Mutating a nanobody against a bacterial Tlp homolog

The nanobody covers a helical surface of its target, a bacterial Tlp homolog, where hydrophobic side chains lie among acidic and basic ones. All structures and binding effects described here are computed, not measured.

Target sequence: MKHNPDDRRDNAERIQKNIGATLRKMEAADELMAKTHDEKKERELREKNERREEALRGMRREIKEEAEYSRRQGKDPSGRE

Starting nanobody sequence: QVQLVESGGGPVEAGGSLRLSCAASGRTSGIKSMAWFRQAPGKEREFLSVLILRVDIASIADSVKGRFTMSRDPAKITVYLQMNGLKPEDTAVYYCAAENSYSLGPNPPPSSFTDWGQGTQVTVSS

In silico complex, binder last:
């Protein structure tokens, strides 16, 4: 049986790996913030995690769009809620 | 220091739906992940779903994918489990759990979670 790789599946796996890596970085930053008494370092770590949070929200939208597109191929889209 | 209270369980006929809720109170600012487990009589606790609160990213166990959906209240630390197409084998006590970590993996064991609710009974009649 001939198999043609599905680009959508590869994208979802790549995004899942990026989500995991980003979460691990956030956890490491949280651990450093708990140990440090340097207010400037704590602020820098917090700001990095805020940017990571925004990136995660973007990745979540991409994953949801990939799953919905694959599921609803050719159907009339309904309102989102 | 964190209290989790499940609600919304009860009897339901096969094919029916239920929405479970889990409200967190106390020192909730440290909670990063919340999860649903269930335990049928004589069985071990089974992982169902986990959600990363800050970014609303959820993972759901293959055994219930397509039927169960996990979500959260955007304004407070409350998560939901929407259960559709219920079957008699879904009969169990459903537990809410929480922990202060983002990284849980795709099938975390119960020992990964630091805080647990007391559970809510779901009974699906045939």
């Amino acid at each position: 049986m001939k198999h043609n790789p599905d680009d959508r599946r590869d994208n979802a796996e790549r995004i899942q790996k990026n989500i995991g890596a980003t979460l691990r970085k956030m956890e490491a930053a949280d651990e450093l913030m708990a140990k440090t008494h340097d207010e400037k370092k704590e602020r820098e770590l917090r700001e990095k995690n805020e940017r990571r949070e925004e990136a995660l929200r973007g990745m979540r939208r991409e994953i949801k769009e990939e799953a919905e597109y694959s599921r609803r191929q050719g159907k009339d889209p309904s309102g989102r809620e | 220091q964190v209290q989790l209270v499940e609600s919304g369980g009860g009897p339901v006929e096969a094919g029916g739906s239920l929405r479970l809720s889990c409200a967190a109170s106390g020192r909730t600012s440290g909670i990063k992940s919340m999860a649903w487990f269930r335990q049928a009589p004589g069985k071990e606790r089974e992982f169902l779903s986990v959600l990363i609160l800050r970014v609303d990213i959820a993972s759901i166990a293959d055994s219930v994918k397509g039927r169960f959906t996990m979500s959260r209240d955007p304004a407070k630390i409350t998560v939901y489990l929407q259960m559709n197409g219920l079957k008699p084998e879904d009969t169990a006590v459903y537990y809410c759990a929480a922990e202060n970590s983002y990284s849980l993996g795709p099938n975390p064991p119960p020992s990964s979670f630091t805080d647990w609710g007391q559970g809510t009974q779901v009974t699906v009649s045939s």

Residues are numbered sequentially along each chain, not by an antibody scheme. At the start, the nanobody's CDR2 loop lies against target Leu23, Met26, Glu53, Leu56, Arg57 and Arg60. Lys32 in CDR1 pairs with target Asp30, and Tyr102 in CDR3 rests on target Leu23, Met26 and Glu27. Every mutation is made in the nanobody, and each mutant is compared with the baseline, the best design so far.

1. Changing valine 55 to serine in CDR2 makes the modelled interaction weaker. Valine sits against target Glu53 and Leu56, whereas the serine mutant cannot be placed reliably on the target. A small hydroxyl side chain is probably a poor substitute for a hydrophobic one beside that leucine.

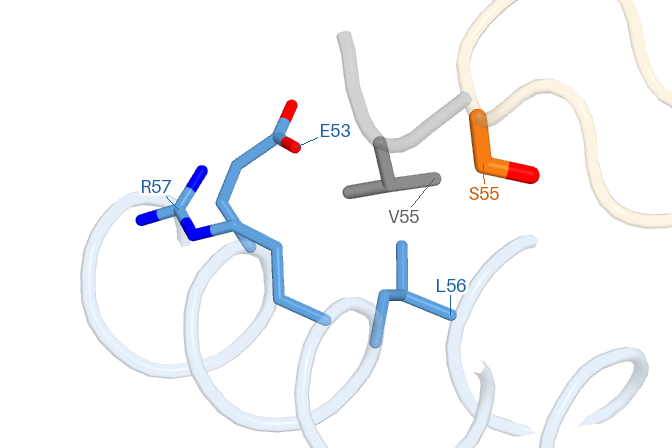
Valine 55 to serine near target Glu53, Leu56 and Arg57, with the old side chain gray, the new one orange and target residues blue. Only one of the repeated predictions is pictured each time, with dashes for its possible hydrogen bonds; the text follows the consensus of the predictions, so the two can differ.

2. The mutant with lysine 32 to arginine in CDR1 ranks lower. Lysine forms a salt bridge with target Asp30, but with arginine the model finds no dependable binding arrangement. Both are positive, so side-chain shape may matter here as well as charge.

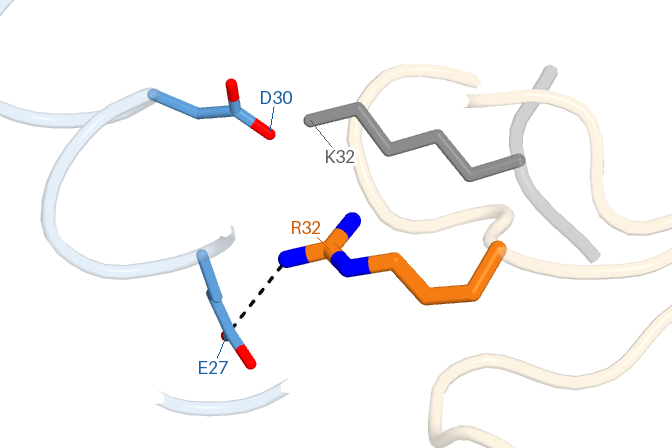
Lysine 32 to arginine, with target Glu27 and Asp30.

3. Tyrosine 102 to glutamine in CDR3 is predicted to be damaging. The ring lies across target Leu23, Met26 and Glu27, and without it the nanobody's position becomes uncertain. Flexible, polar glutamine presumably cannot supply the same broad packing surface.

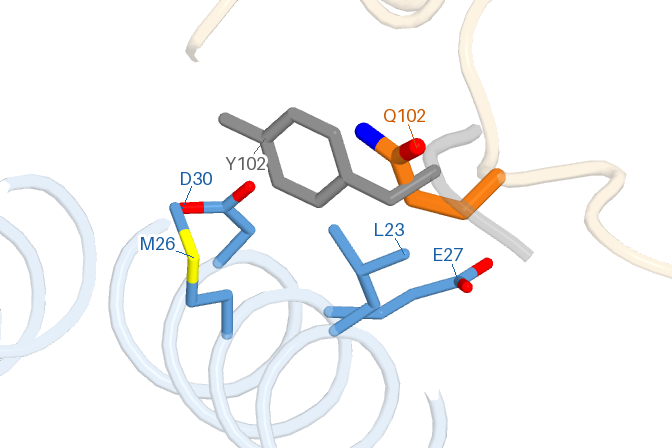
Tyrosine 102 to glutamine, laid onto the earlier pose, with target Leu23, Met26, Glu27 and Asp30.

4. With serine 103 to threonine in CDR3, the modelled interaction gets stronger. Neither residue touches the target consistently, but the nanobody shifts its position. Threonine's extra methyl group may influence the loop's shape, though no direct contact explains the gain. This mutant becomes the baseline.

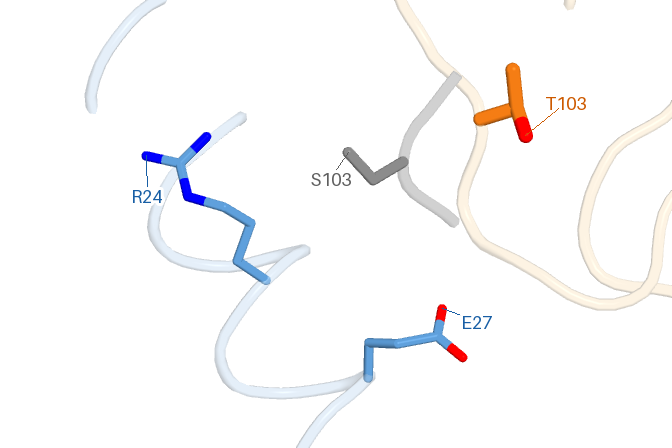
Serine 103 to threonine, with target Arg24 and Glu27.

5. Mutating arginine 54 to phenylalanine in CDR2 gives a poorer predicted binder. In the new baseline, arginine leans on target Met26 and Glu53, forms salt bridges with Asp30 and Glu53, and makes a backbone hydrogen bond to Arg57. Phenylalanine keeps the packing and reaches Leu56, but loses those polar links. Nearby, nanobody Val55 moves from Glu53 toward Arg57 and Arg60, while Lys32 loses a salt bridge to target Glu27 and Tyr102 a hydrogen bond to Asp30. These acidic surroundings seem to favor a positive charge.

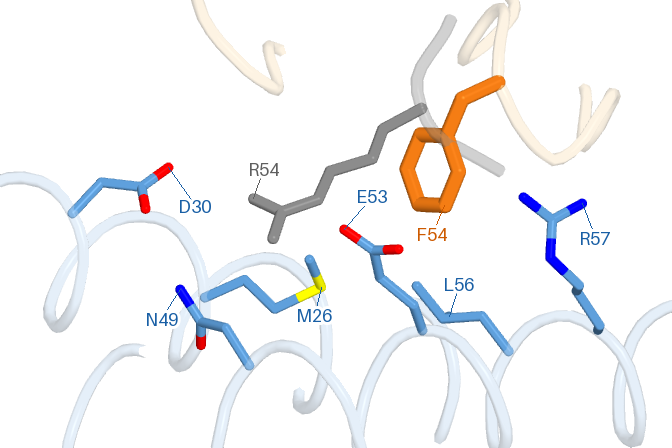
Arginine 54 to phenylalanine, with target Met26, Asp30, Glu53, Leu56 and Arg57.

6. Asparagine 100 to histidine in CDR3 scores below the baseline. Asparagine only grazes target Glu27, and histidine has no lasting contact. The nanobody shifts, bringing its Val55 onto target Met26 but separating its Lys32 from Asp30 and Arg54 from Glu53 packing, and breaking the salt bridge from its Asp56 to Arg60. The cost probably comes from these indirect losses.

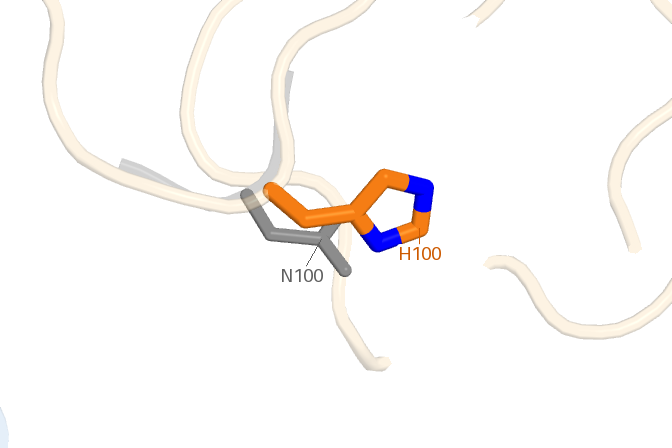
Asparagine 100 to histidine, with the old nanobody laid onto the new pose.

7. The modelled interaction weakens with aspartate 56 to glycine in CDR2. The backbone hydrogen bond to target Arg60 survives, but glycine has no carboxylate to maintain the salt bridge with it. Nanobody Lys32 also loses its pairing with target Glu27. The negative charge opposite Arg60 appears to be useful.

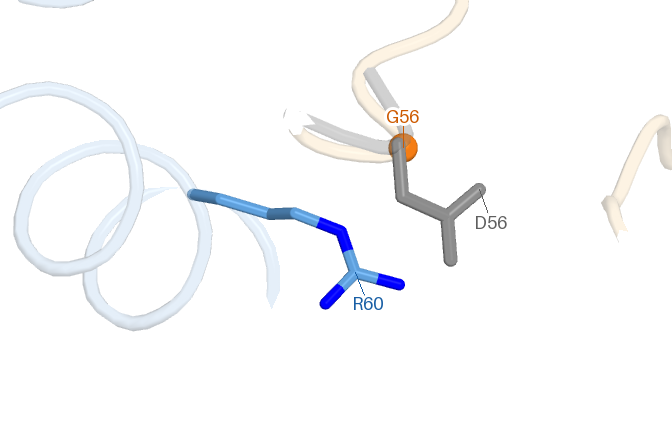
Aspartate 56 to glycine, with target Arg60.

8. Threonine 114 to glycine in CDR3 ranks lower. Neither residue has a persistent target contact, yet the nanobody moves. Its Lys32 and Asp56 lose their salt bridges to target Asp30 and Arg60, and its Arg54 stops packing against Glu53. Glycine may loosen the loop enough to disturb distant contacts.

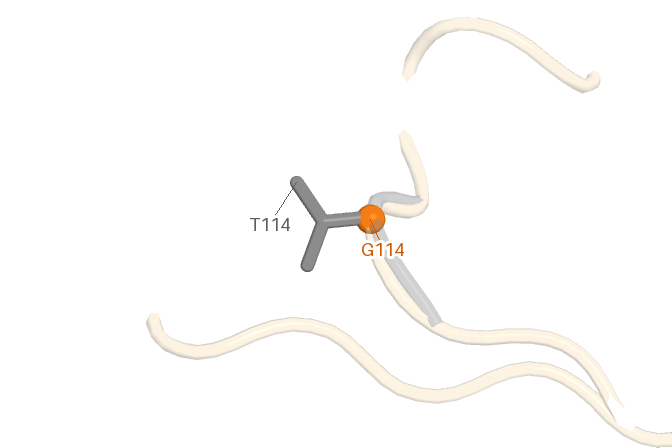
Threonine 114 to glycine, with the old nanobody laid onto the new pose.

9. Glutamate 99 to serine in CDR3 is predicted to be advantageous. Neither side chain engages the target steadily, so the contacts do not explain the result. Removing a negative charge might ease the approach to an acidic patch, but that is conjecture. The baseline now carries Ser99 and Thr103.

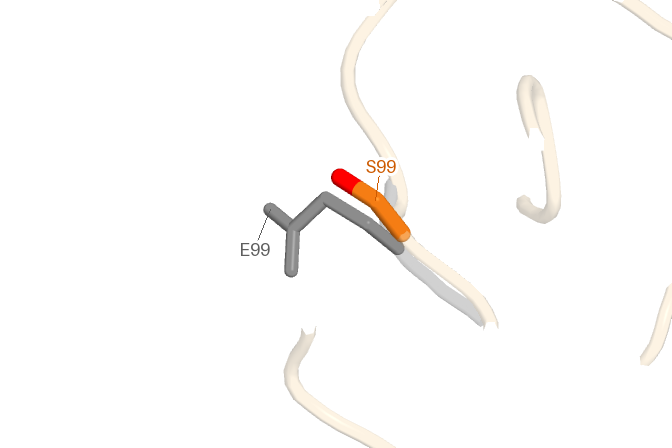
Glutamate 99 to serine, with no target residue close enough to show.

10. Isoleucine 57 to serine in CDR2 yields a far poorer predicted binder. Isoleucine nestles against target Ile19, Leu56 and Arg60, and the serine mutant has no trustworthy placement. A branched hydrocarbon bridging these residues is likely an anchor that serine is too small and polar to replace.

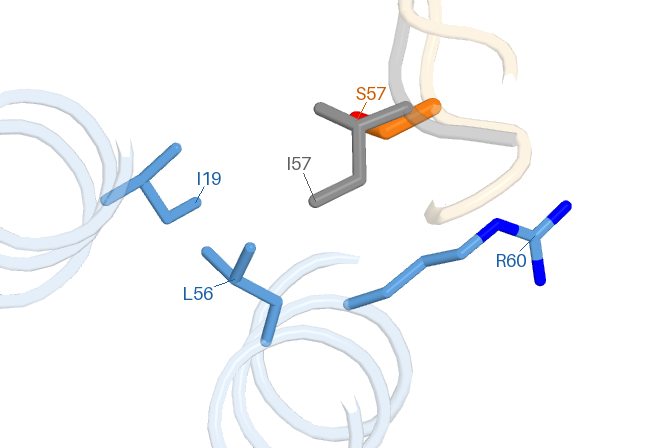
Isoleucine 57 to serine, laid onto the earlier pose, with target Ile19, Leu56 and Arg60.

11. Changing leucine 104 to tyrosine in CDR3 strengthens the modelled interaction. Leucine touches only target Leu23, while tyrosine covers both Leu23 and Ile19. The longer aromatic side chain plausibly buries more of this hydrophobic patch. Tyr104 joins Ser99 and Thr103 in the baseline.

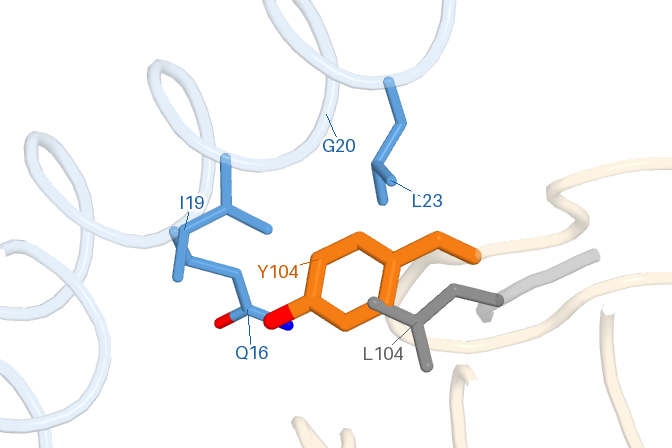
Leucine 104 to tyrosine, with target Gln16, Ile19, Gly20 and Leu23.

12. Tyrosine 104 to asparagine scores below this baseline. Asparagine still meets target Leu23 but no longer reaches Ile19. A short, polar amide seems less suited to covering two hydrophobic neighbors.

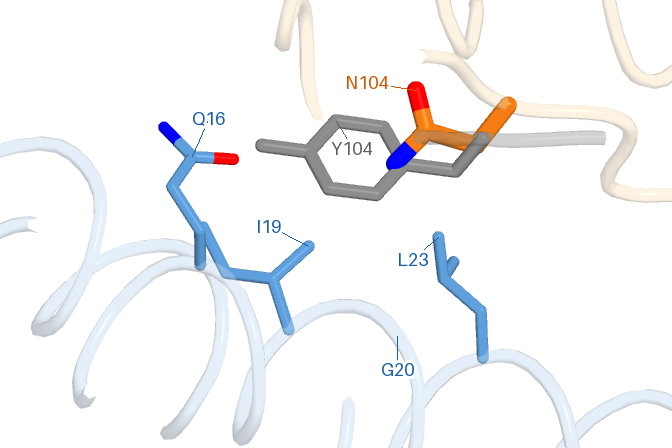
Tyrosine 104 to asparagine, with target Gln16, Ile19, Gly20 and Leu23.

13. Tyrosine 104 to histidine is predicted to be damaging. Histidine keeps target Leu23 and gives up Ile19, and a hydrogen bond gained between nanobody Tyr102 and target Asp30 does not compensate. A ring alone is apparently not enough: of the four residues tried here, only tyrosine reaches Ile19, and it ranks highest.

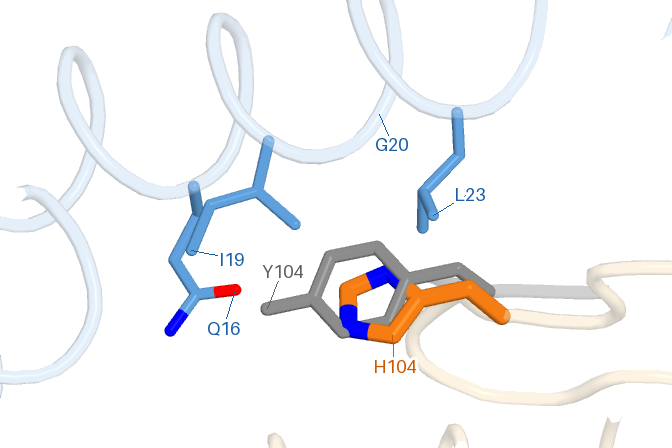
Tyrosine 104 to histidine, with target Gln16, Ile19, Gly20 and Leu23.

14. Arginine 54 to lysine is predicted to be tolerated, ranking about level with the baseline. Lysine retains the packing and salt bridge with target Glu53, though it drops the Met26 contact and the backbone hydrogen bond to Arg57. Set beside the phenylalanine mutant, this suggests that the charge pair matters most. The baseline keeps arginine.

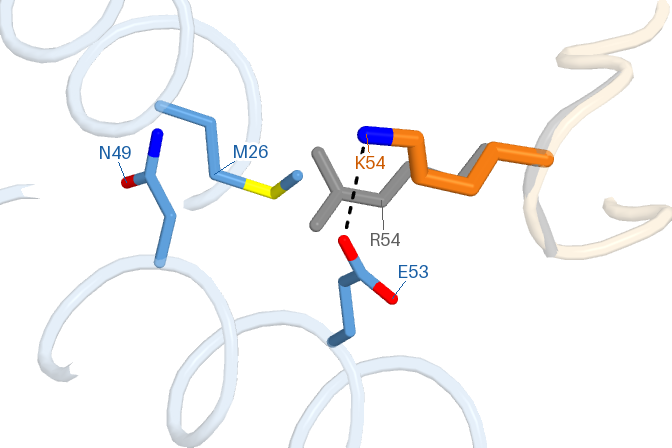
Arginine 54 to lysine, with target Met26, Asn49 and Glu53.

15. With tyrosine 102 to histidine, the modelled interaction gets weaker. Histidine stays on target Leu23 and Met26 and keeps tyrosine's backbone hydrogen bond to Glu27, but trades packing against Glu27 for another hydrogen bond. Nanobody Arg54 also comes away from target Met26. The larger ring's coverage seems worth more than the added polar link.

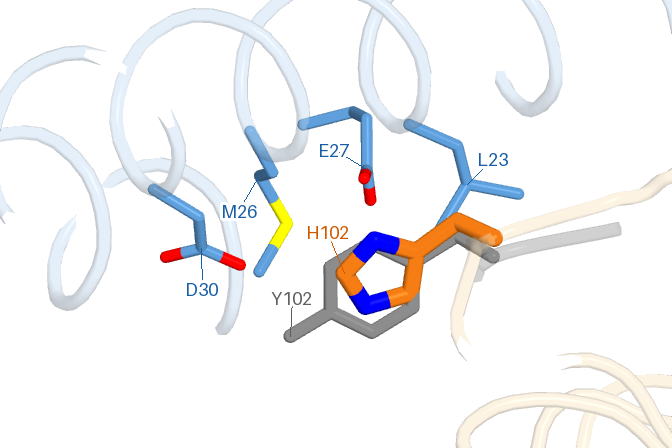
Tyrosine 102 to histidine, with target Leu23, Met26, Glu27 and Asp30.

16. Asparagine 100 to arginine leaves the ranking essentially unchanged. Like asparagine, arginine merely brushes target Glu27, and it forms no salt bridge. An opposite charge seems to add little unless it is positioned to pair. Asparagine stays.

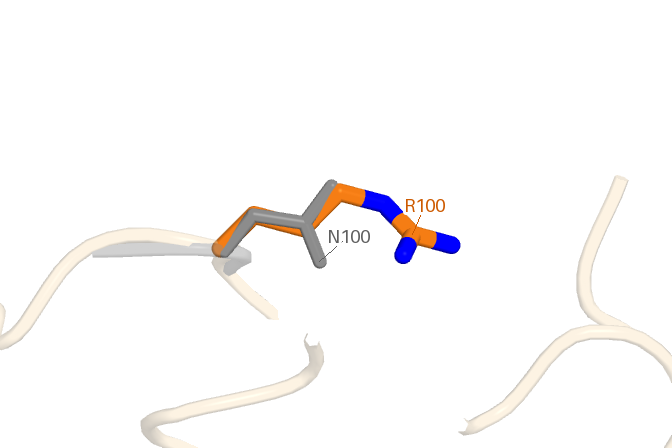
Asparagine 100 to arginine, with no target residue close enough to show.

17. Proline 108 to isoleucine in CDR3 is predicted to be neutral. Neither residue holds a contact with the target, and the loop apparently manages without proline's rigidity here. The mutation is not carried forward.

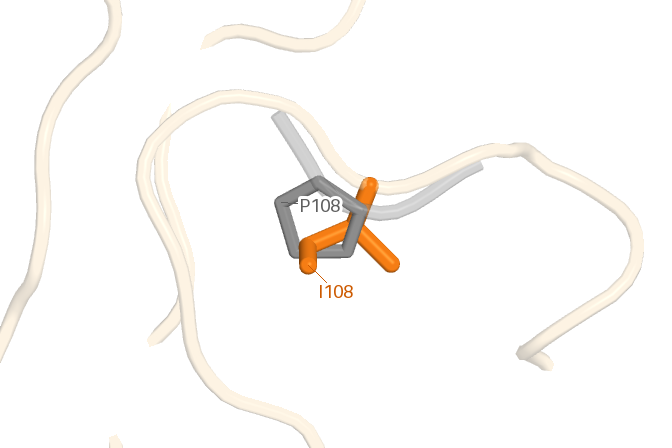
Proline 108 to isoleucine, with no target residue close enough to show.

18. Tyrosine 102 to alanine ranks far lower. Alanine still touches target Leu23 and Glu27 and keeps the backbone hydrogen bond, but cannot reach Met26. Nanobody Lys32 loses its salt bridge to target Glu27, and Arg54 loses its Glu53 packing and its hydrogen bond to Arg57, while gaining a salt bridge to Asp30. The ring probably both covers the target and steadies neighboring contacts.

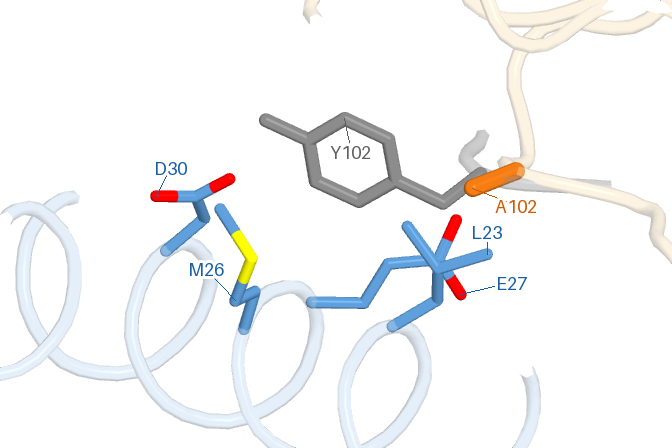
Tyrosine 102 to alanine, with target Leu23, Met26, Glu27 and Asp30.

The best design overall is mutant 11, which combines glutamate 99 to serine, serine 103 to threonine and leucine 104 to tyrosine. It is a far better predicted binder than the starting nanobody, and its interface is modelled with confidence.

Final nanobody sequence: QVQLVESGGGPVEAGGSLRLSCAASGRTSGIKSMAWFRQAPGKEREFLSVLILRVDIASIADSVKGRFTMSRDPAKITVYLQMNGLKPEDTAVYYCAASNSYTYGPNPPPSSFTDWGQGTQVTVSS

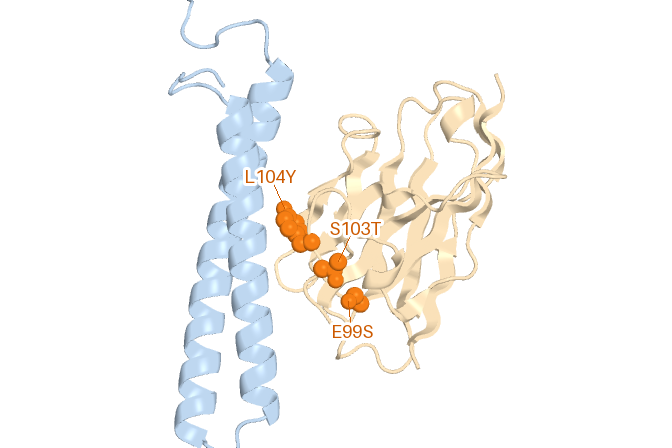
The final complex, with the target pale blue, the nanobody pale orange and the side chains that differ from the start as orange spheres.

On this target, the predictions favor thorough coverage of the hydrophobic surface formed by Ile19, Leu23, Met26 and Leu56. The nanobody provides it with branched hydrophobic side chains at 55 and 57 and large aromatic ones at 102 and 104, where tyrosine outranks every alternative tried. Its Ile52 also rests on target Leu23 and its Ser59 hydrogen-bonds to Gln16, though neither is tested by mutation.

Around that surface, the predictions favor matched charges: nanobody Lys32 opposite target Glu27 and Asp30, arginine or lysine at 54 opposite Glu53, and Asp56 opposite Arg60. They also favor Ser99 and Thr103, for reasons the contacts leave open. They disfavor smaller or more polar residues at the packing positions, removal of the paired charges, and arginine at 32, as well as histidine at 100 and glycine at 114, which shift the nanobody and break its salt bridges from a distance.